Designing a nanobody against a gammaproteobacterial DNA-binding protein

The target is a DNA-binding protein from Gammaproteobacteria, or possibly one domain of it: MTTEEQLLDRYGPLLSLTELSELLKRSPDGLRIALRSQTEFAQKWNAAKRKVGRRVYFRASDVAELIDEA

The starting binder is a nanobody, numbered sequentially along its chain: QVQLVESGGGLVQAGGSLRLSCAASGFTGIIIHYRWYRQAPGKEREWVAAIDYIDGGEYYADSVKGRFTISRDNAKNTVYLQMNSLKPEDTAVYYCNVRIVDDSGEYYDYWGQGTQVTVSA

Predicted starting complex, target first:
């Protein structure tokens, strides 16, 4: 199973911040702080972000690519 | 209370087609994705297909690509799985999963009861 298939199975096509934090082994607050930074990490991972109402989600296909390139 | 009504399962010969439906009702908020899973006897549940509500992106497991099509009708809060060129190895109980975000921004996953699909040789 590809990384993308594993994410689609476990979380679906859109991961919540909490789900992404679990995947990356970070606290949700720690991840929020990291995503606000002016770092390469923030630049890359914010590109996966999608807004749904007042919540943010992360597209599983983009998350899979980022995991595989690291 | 949230209800998912699955339908469209049954017995079909190999090479045939079936169309599954899963209609969601009794909720407030928005659906953000639908997923289909299946579980064959003696096997672990496996993911089959997904569609996101936001971008309309469709995703398929390799075992069903080119044969199955996921679609949705947002006015009816219903997801469909068109299954063509069915094989005996597609025999399983099929489950829909719906993720709904409420007004507070909390999300919840809901599962259907399952519908049997049996493909005879």
């Amino acid at each position: 199973m590809t990384t993308e298939e594993q994410l689609l199975d476990r979380y679906g096509p859109l991961l919540s911040l909490t789900e992404l934090s679990e995947l990356l082994k970070r606290s949700p607050d720690g991840l929020r702080i990291a995503l606000r930074s002016q770092t390469e990490f923030a630049q890359k991972w914010n590109a996966a972000k999608r807004k749904v109402g007042r919540r943010v989600y992360f597209r599983a296909s983009d998350v899979a690519e980022l995991i595989d390139e690291a | 209370q949230v209800q998912l009504v699955e339908s469209g399962g049954g017995l079909v010969q190999a090479g045939g087609s079936l169309r599954l439906s899963c209609a969601a009702s009794g909720f407030t908020g928005i659906i953000i994705h639908y997923r289909w899973y299946r579980q064959a006897p003696g096997k672990e549940r496996e993911w089959v297909a997904a569609i996101d509500y936001i971008d309309g992106g469709e995703y398929y497991a390799d075992s069903v690509k080119g044969r199955f099509t996921i679609s949705r009708d947002n006015a009816k809060n219903t997801v469909y799985l068109q299954m063509n060129s069915l094989k005996p190895e597609d025999t399983a109980v099929y489950y829909c999963n719906v993720r709904i975000v409420d007004d507070s921004g909390e999300y919840y996953d809901y599962w259907g009861q399952g519908t049997q699909v049996t493909v005879s040789a």

All structures and binding outcomes here are computed predictions, with no experiments behind them.

Problem: Is binding to the target preserved in the binder's R35N variant?

Solution: No, predicted binding is reduced. In CDR1, Arg35 hydrogen-bonds to the backbone of target Leu8 and Asp9 and rests against Gly12. Asparagine, probably too short to make those bonds, only grazes Gly12 and Pro13. Binder Tyr107 also loses its bond to target Ser16. The starting design remains the template, the best design so far, on which each trial is built.

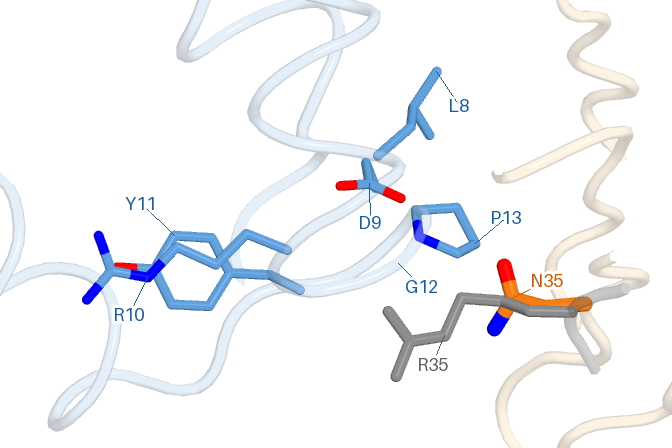
R35N near target Leu8, Asp9, Gly12 and Pro13, with the old side chain gray, the new one orange and target residues blue. Here and below, any dashes link polar atoms that lie close in one sampled model; the text goes by what most predictions agree on, which may be fewer bonds.

Problem: Does D52S+D103E+E106M sacrifice binding strength?

Solution: Yes, predicted strength drops. In CDR2, Ser52 keeps the aspartate's contact with target Pro13 but loses Leu14. In CDR3, Glu103 lacks the backbone hydrogen bond to target Arg54, and uncharged Met106 gives up the salt bridge to Arg55, which binder Gly105 also releases. A looser hold on these arginines may contribute, but no mutation can be singled out.

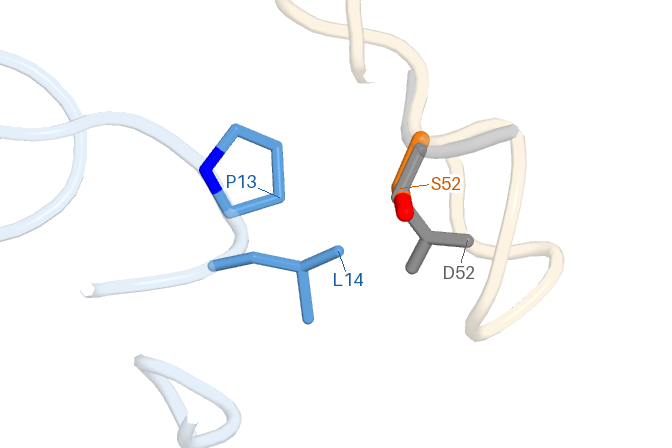
D52S beside target Pro13 and Leu14.

Problem: Give me a call on Y107P: keep, cut, or indifferent?

Solution: Indifferent; modelled binding is flat, so the template stays. Tyr107 in CDR3 hydrogen-bonds to target Ser16 and lies against Ser16 and Glu19, whereas proline hardly reaches either. Binder Asp103 also loses its backbone bond to target Arg54. The tyrosine's contacts appear to add little.

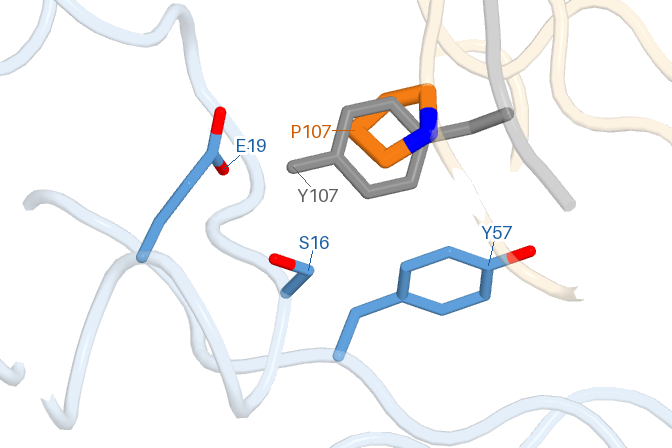
Y107P with target Ser16, Glu19 and Tyr57.

Problem: What does I32Y+D55Y+R99E do to the binder's affinity for the target?

Solution: It sharply lowers predicted affinity, and the complex cannot be modelled reliably. In the template, Ile32 in CDR1 sits against target Tyr57, Asp55 in CDR2 pairs with Arg50, and Arg99 in CDR3 pairs with Glu19. The mutations add bulk, remove one charge and reverse another. Repulsion between Glu99 and target Glu19 is plausible, but is not tested separately.

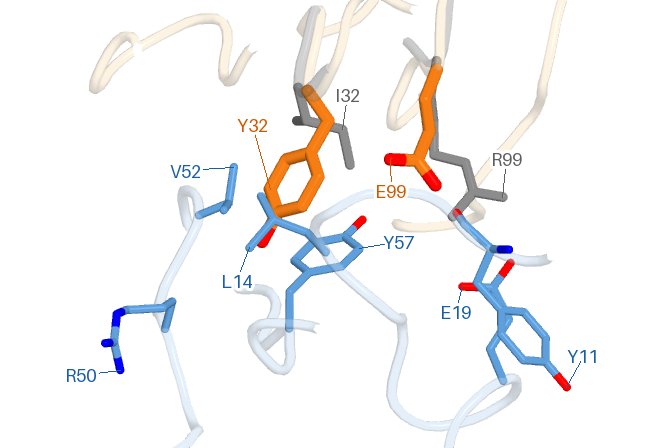
I32Y and R99E laid onto the template's pose, near target Leu14, Glu19, Val52 and Tyr57.

Problem: Is binding preserved in the D55E+S104A+G105D variant?

Solution: Yes, it is predicted to be essentially preserved, and the template stands. The longer Glu55 pairs with target Arg59 as well as Arg50. In CDR3, Asp105 replaces glycine's backbone bond to target Arg55 with salt bridges to Arg54 and Arg55. However, Ala104 lacks serine's backbone bond to Arg54, binder Glu106 loses target Arg55, and Tyr107 loses its bond to Ser16. Gains and losses may cancel.

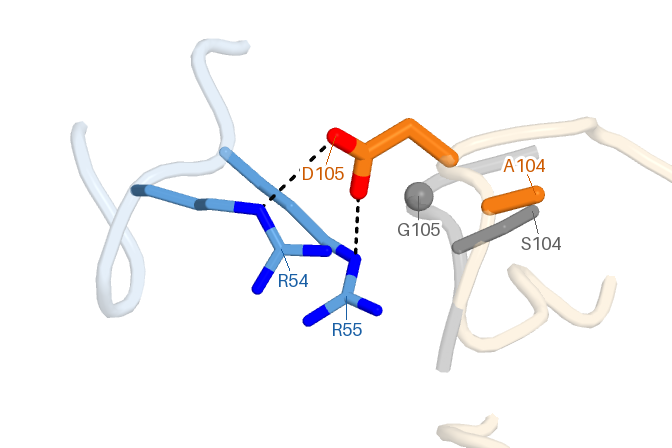
G105D and S104A beside target Arg54 and Arg55.

Problem: Does D103P sacrifice binding strength?

Solution: No, computed strength is preserved, without a gain to carry forward. Asp103 hydrogen-bonds through the backbone to target Arg54, while proline makes no lasting contact. That bond seems dispensable, and the loop apparently tolerates a rigid residue here.

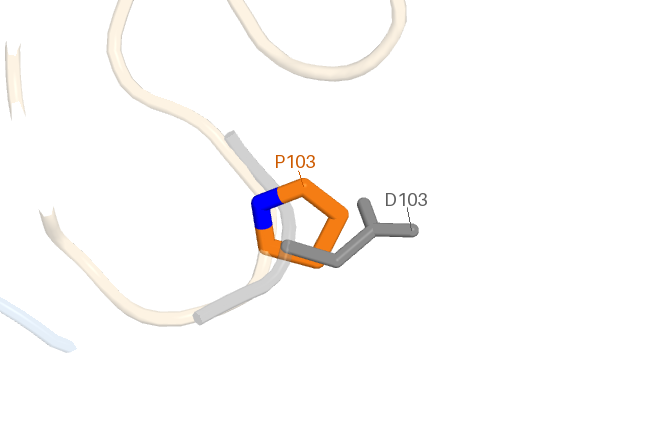
D103P, with no target residue close enough to be drawn.

Problem: Keep, cut, or indifferent on R35F+Y59R+Y107D?

Solution: Cut; predicted binding worsens greatly, with no dependable binding pose. Phenylalanine cannot supply Arg35's hydrogen bonds to the target backbone. Arg59 in the binder's CDR2 replaces a ring that covered target Leu8 and Pro13, and Asp107 puts an acid where tyrosine touched target Glu19. Any of these could contribute.

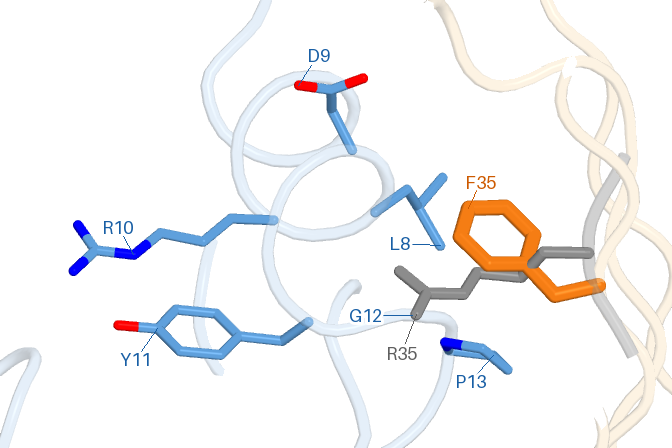
R35F near target Leu8, Asp9 and Gly12.

Problem: What does Y107H do to affinity?

Solution: It raises predicted affinity greatly, and this variant becomes the template. Where tyrosine met target Ser16 and Glu19, histidine stacks against target Tyr57 and hydrogen-bonds to it. The compact polar ring seems to suit this aromatic partner.

The wider interface shifts too. Binder Tyr37 gains a hydrogen bond to the side chain of target Asp9, Arg99 bonds to the Tyr11 backbone, and Val101 settles against Arg55. Meanwhile binder Ile54 leaves target Leu14, and Gly105 and Glu106 lose their bonds to Arg55. The benefit may come partly from this reseating.

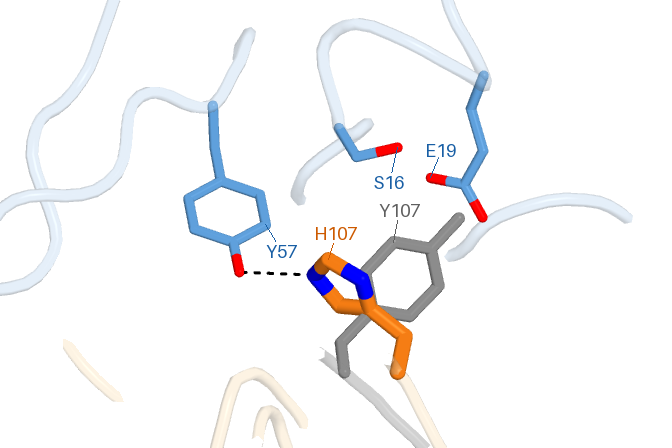
Y107H with target Ser16, Glu19 and Tyr57.

Problem: Is binding preserved in the Y59N variant?

Solution: No, predicted binding is much reduced. Binder Tyr59 spans target Leu8 and Pro13, but asparagine reaches only Leu8. Binder His33 picks up contact with target Gly12, which does not compensate. This nonpolar patch probably needs the ring's broad face.

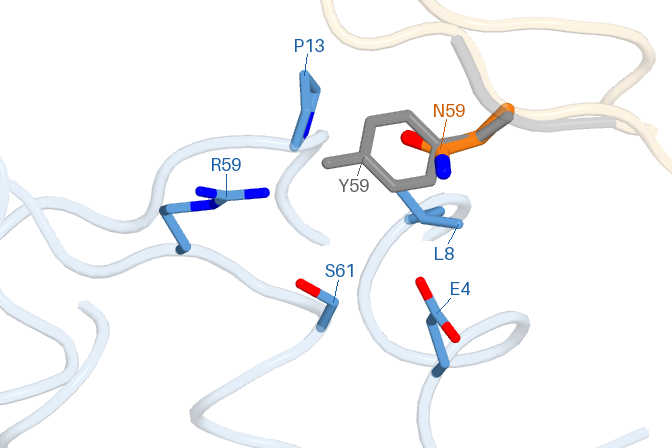
Y59N near target Leu8, Pro13 and Arg59.

Problem: Does H33N+I54V+G105Y sacrifice binding strength?

Solution: Yes, modelled strength falls steeply. In CDR1, His33 touches target Pro13, while Asn33 also reaches Gly12 and bonds to the Leu14 backbone. Val54 in CDR2 shifts from target Val52 to Leu14 and Arg50, and Tyr105 leans on Arg55, which glycine only brushed. Despite these and other gains, binder His107 loses its hydrogen bond to target Tyr57, and Tyr37 its added bond to Asp9. Those losses may outweigh the new contacts, though the mutation responsible is unknown.

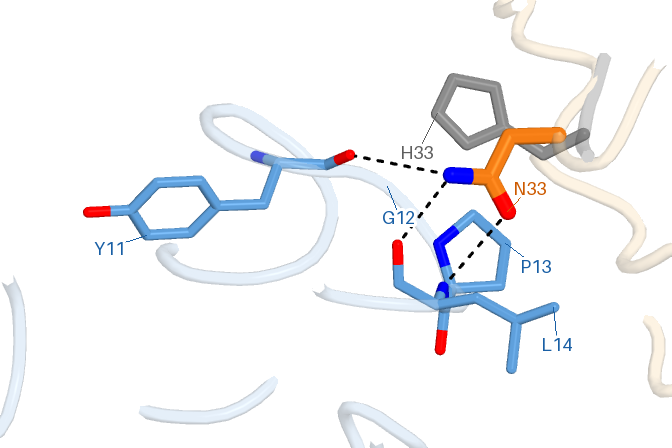
H33N beside target Tyr11, Gly12, Pro13 and Leu14.

Problem: What is the call on A50M+I51V+D103E: keep, cut, or indifferent?

Solution: Cut; computed binding is far worse. In CDR2, little Ala50 fits against target Pro13, whereas methionine contacts Leu8 instead. Val51 loses isoleucine's faint touch on Pro13. Glu103 moves a backbone bond from target Arg55 to Arg54, and binder Val101 leaves Arg55, although Asp55 gains a salt bridge to Arg59. Crowding at position 50 is one possible cause among these changes.

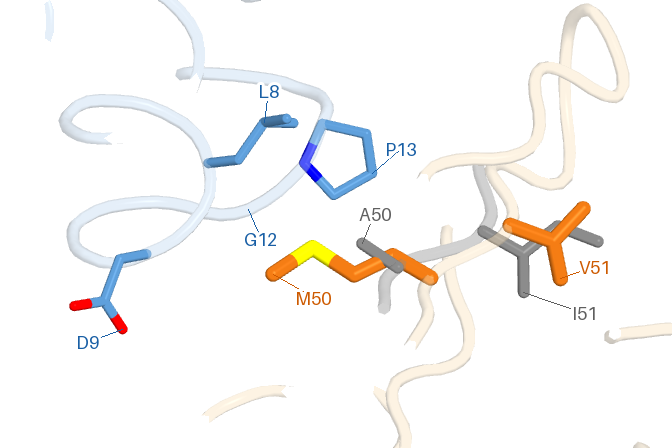
A50M and I51V near target Leu8, Asp9, Gly12 and Pro13.

Problem: What does H107W do to affinity?

Solution: It lowers predicted affinity. Tryptophan spreads over target Leu14, Leu15, Ser16 and Tyr57 but lacks histidine's hydrogen bond to Tyr57. Binder Asp103 gains a salt bridge to target Arg55, yet Ile32 leaves Tyr57 and Arg35 loses its bonds to the Leu8 and Asp9 backbone. The larger ring may nudge the binder off these anchors.

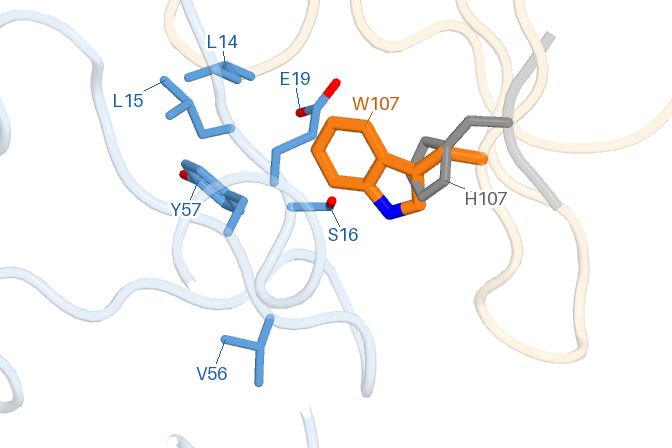
H107W among target Leu14, Leu15, Ser16 and Tyr57.

Problem: Is binding preserved in the I54L variant?

Solution: Yes, predicted binding is about the same, so the template is retained. Leucine keeps isoleucine's contact with target Val52 and adds Arg50. Binder Asp52 and Asp55 form salt bridges to target Arg59, and Tyr59 hydrogen-bonds to it. The contacts do not explain why these additions bring no gain.

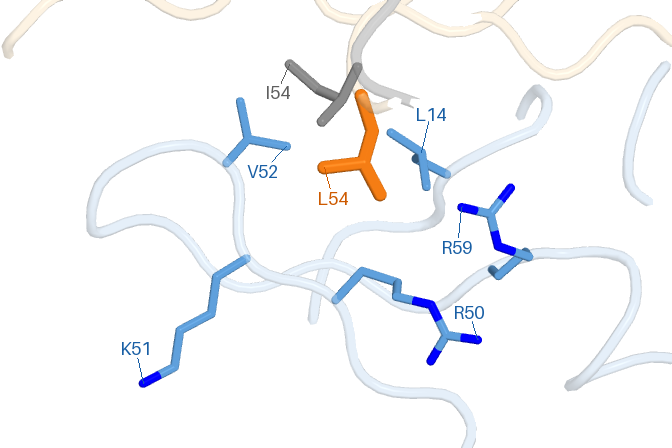
I54L near target Arg50, Val52 and Arg59.

Problem: Does H33Y sacrifice binding strength?

Solution: No, predicted strength improves, making this the new template. Histidine rests only on target Pro13. Tyrosine covers Gly12, Pro13 and Leu14 and hydrogen-bonds to the Tyr11 backbone, while binder Arg99 gives up its own bond there. Asn33 touched the same loop in a variant that fared poorly, so the advantage may lie in the aromatic face and the hydroxyl's reach.

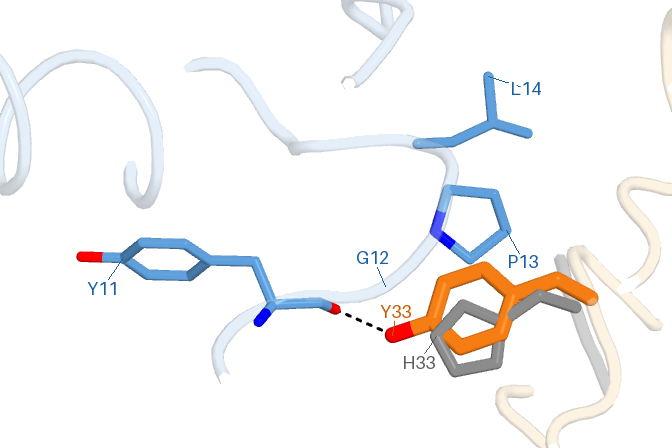
H33Y beside target Tyr11, Gly12, Pro13 and Leu14.

Problem: Keep, cut, or indifferent on D52G?

Solution: Indifferent; modelled binding is level and the template is unchanged. Glycine drops the aspartate's contacts with target Pro13 and Leu14. Binder Ile54 also leaves target Val52, and Asp55 loses its salt bridge to Arg50. These contacts seem expendable, perhaps because binder Tyr33 now covers Pro13 and Leu14.

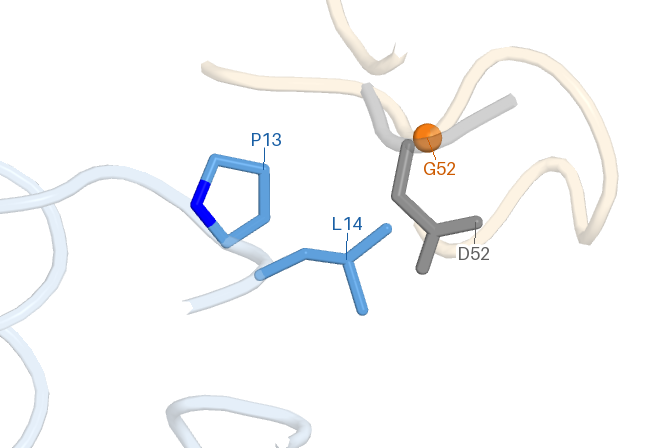
D52G beside target Pro13 and Leu14.

Problem: What does D103N do to affinity?

Solution: Nothing meaningful; predicted affinity holds steady, and the template keeps aspartate. Asp103 makes a backbone hydrogen bond with target Arg55, and neutral asparagine does so with both Arg54 and Arg55. As with proline earlier, the charge appears unnecessary.

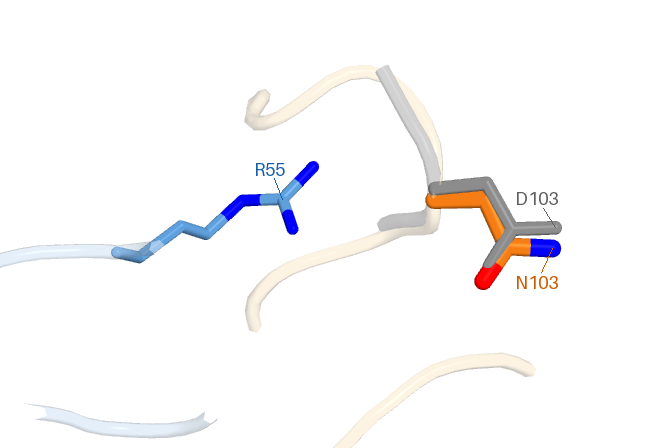
D103N beside target Arg55.

Problem: Is binding preserved in the I32L+I54V+G57D variant?

Solution: Preserved and improved, according to the prediction, and the mutations are carried forward. Leu32 keeps target Tyr57 and trades Leu14 for Val52. Val54 only skims Val52, where isoleucine lay against Leu14, Arg50 and Val52. In CDR2, where Gly57 had no stable contact, aspartate forms salt bridges with target Arg50 and Arg59. Binder Asp103 adds a backbone bond to target Arg54, while Asp52 leaves Pro13 and Leu14. The new charge pairing is an appealing explanation, but no variant isolates it.

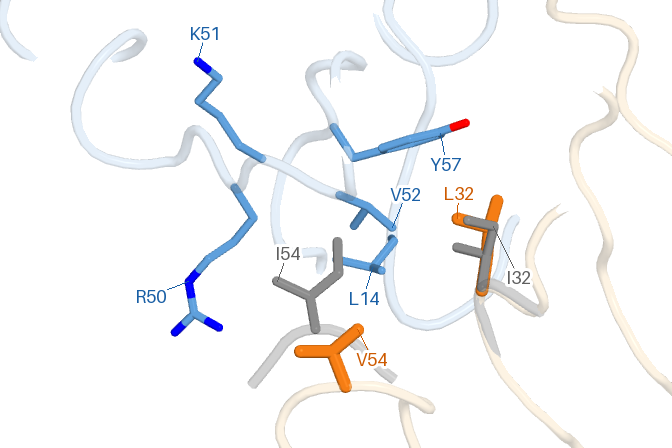
I32L and I54V near target Leu14, Arg50, Val52 and Tyr57.

The best design overall carries I32L+H33Y+I54V+G57D+Y107H and is predicted to bind far better than the start, with a confidently modelled interface: QVQLVESGGGLVQAGGSLRLSCAASGFTGIILYYRWYRQAPGKEREWVAAIDYVDGDEYYADSVKGRFTISRDNAKNTVYLQMNSLKPEDTAVYYCNVRIVDDSGEHYDYWGQGTQVTVSA

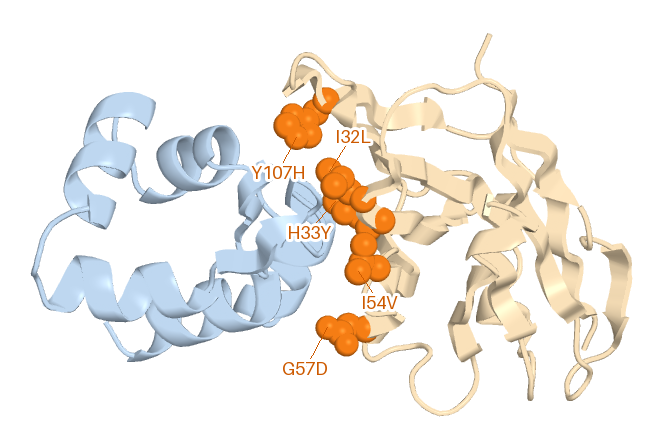
The final complex, target pale blue and binder pale orange, with side chains that differ from the start as orange spheres.

The predictions favor a binder that grips the target from Leu8 to Leu14, with arginine at binder position 35 reaching the backbone and tyrosines at 33 and 59 covering the surface around Pro13. Framework Tyr37 and Trp47, never varied, complete this contact. At target Tyr57 they favor histidine at binder 107, a small ring that can also hydrogen-bond, with an aliphatic residue at 32 alongside.

Matching charges are suggested on weaker evidence, from combined mutations: binder Asp55 and Asp57 face target Arg50 and Arg59, and binder Arg99 faces Glu19. Binder positions 52, 54 and 103 tolerate some change.

The predictions disfavor short polar replacements at binder 35 or 59 and bulky tryptophan at 107, and they hint against enlarging Ala50 or reversing the charge at 99. Extra contacts appear to be a poor trade when they cost the hydrogen bonds to target Leu8, Asp9 or Tyr57.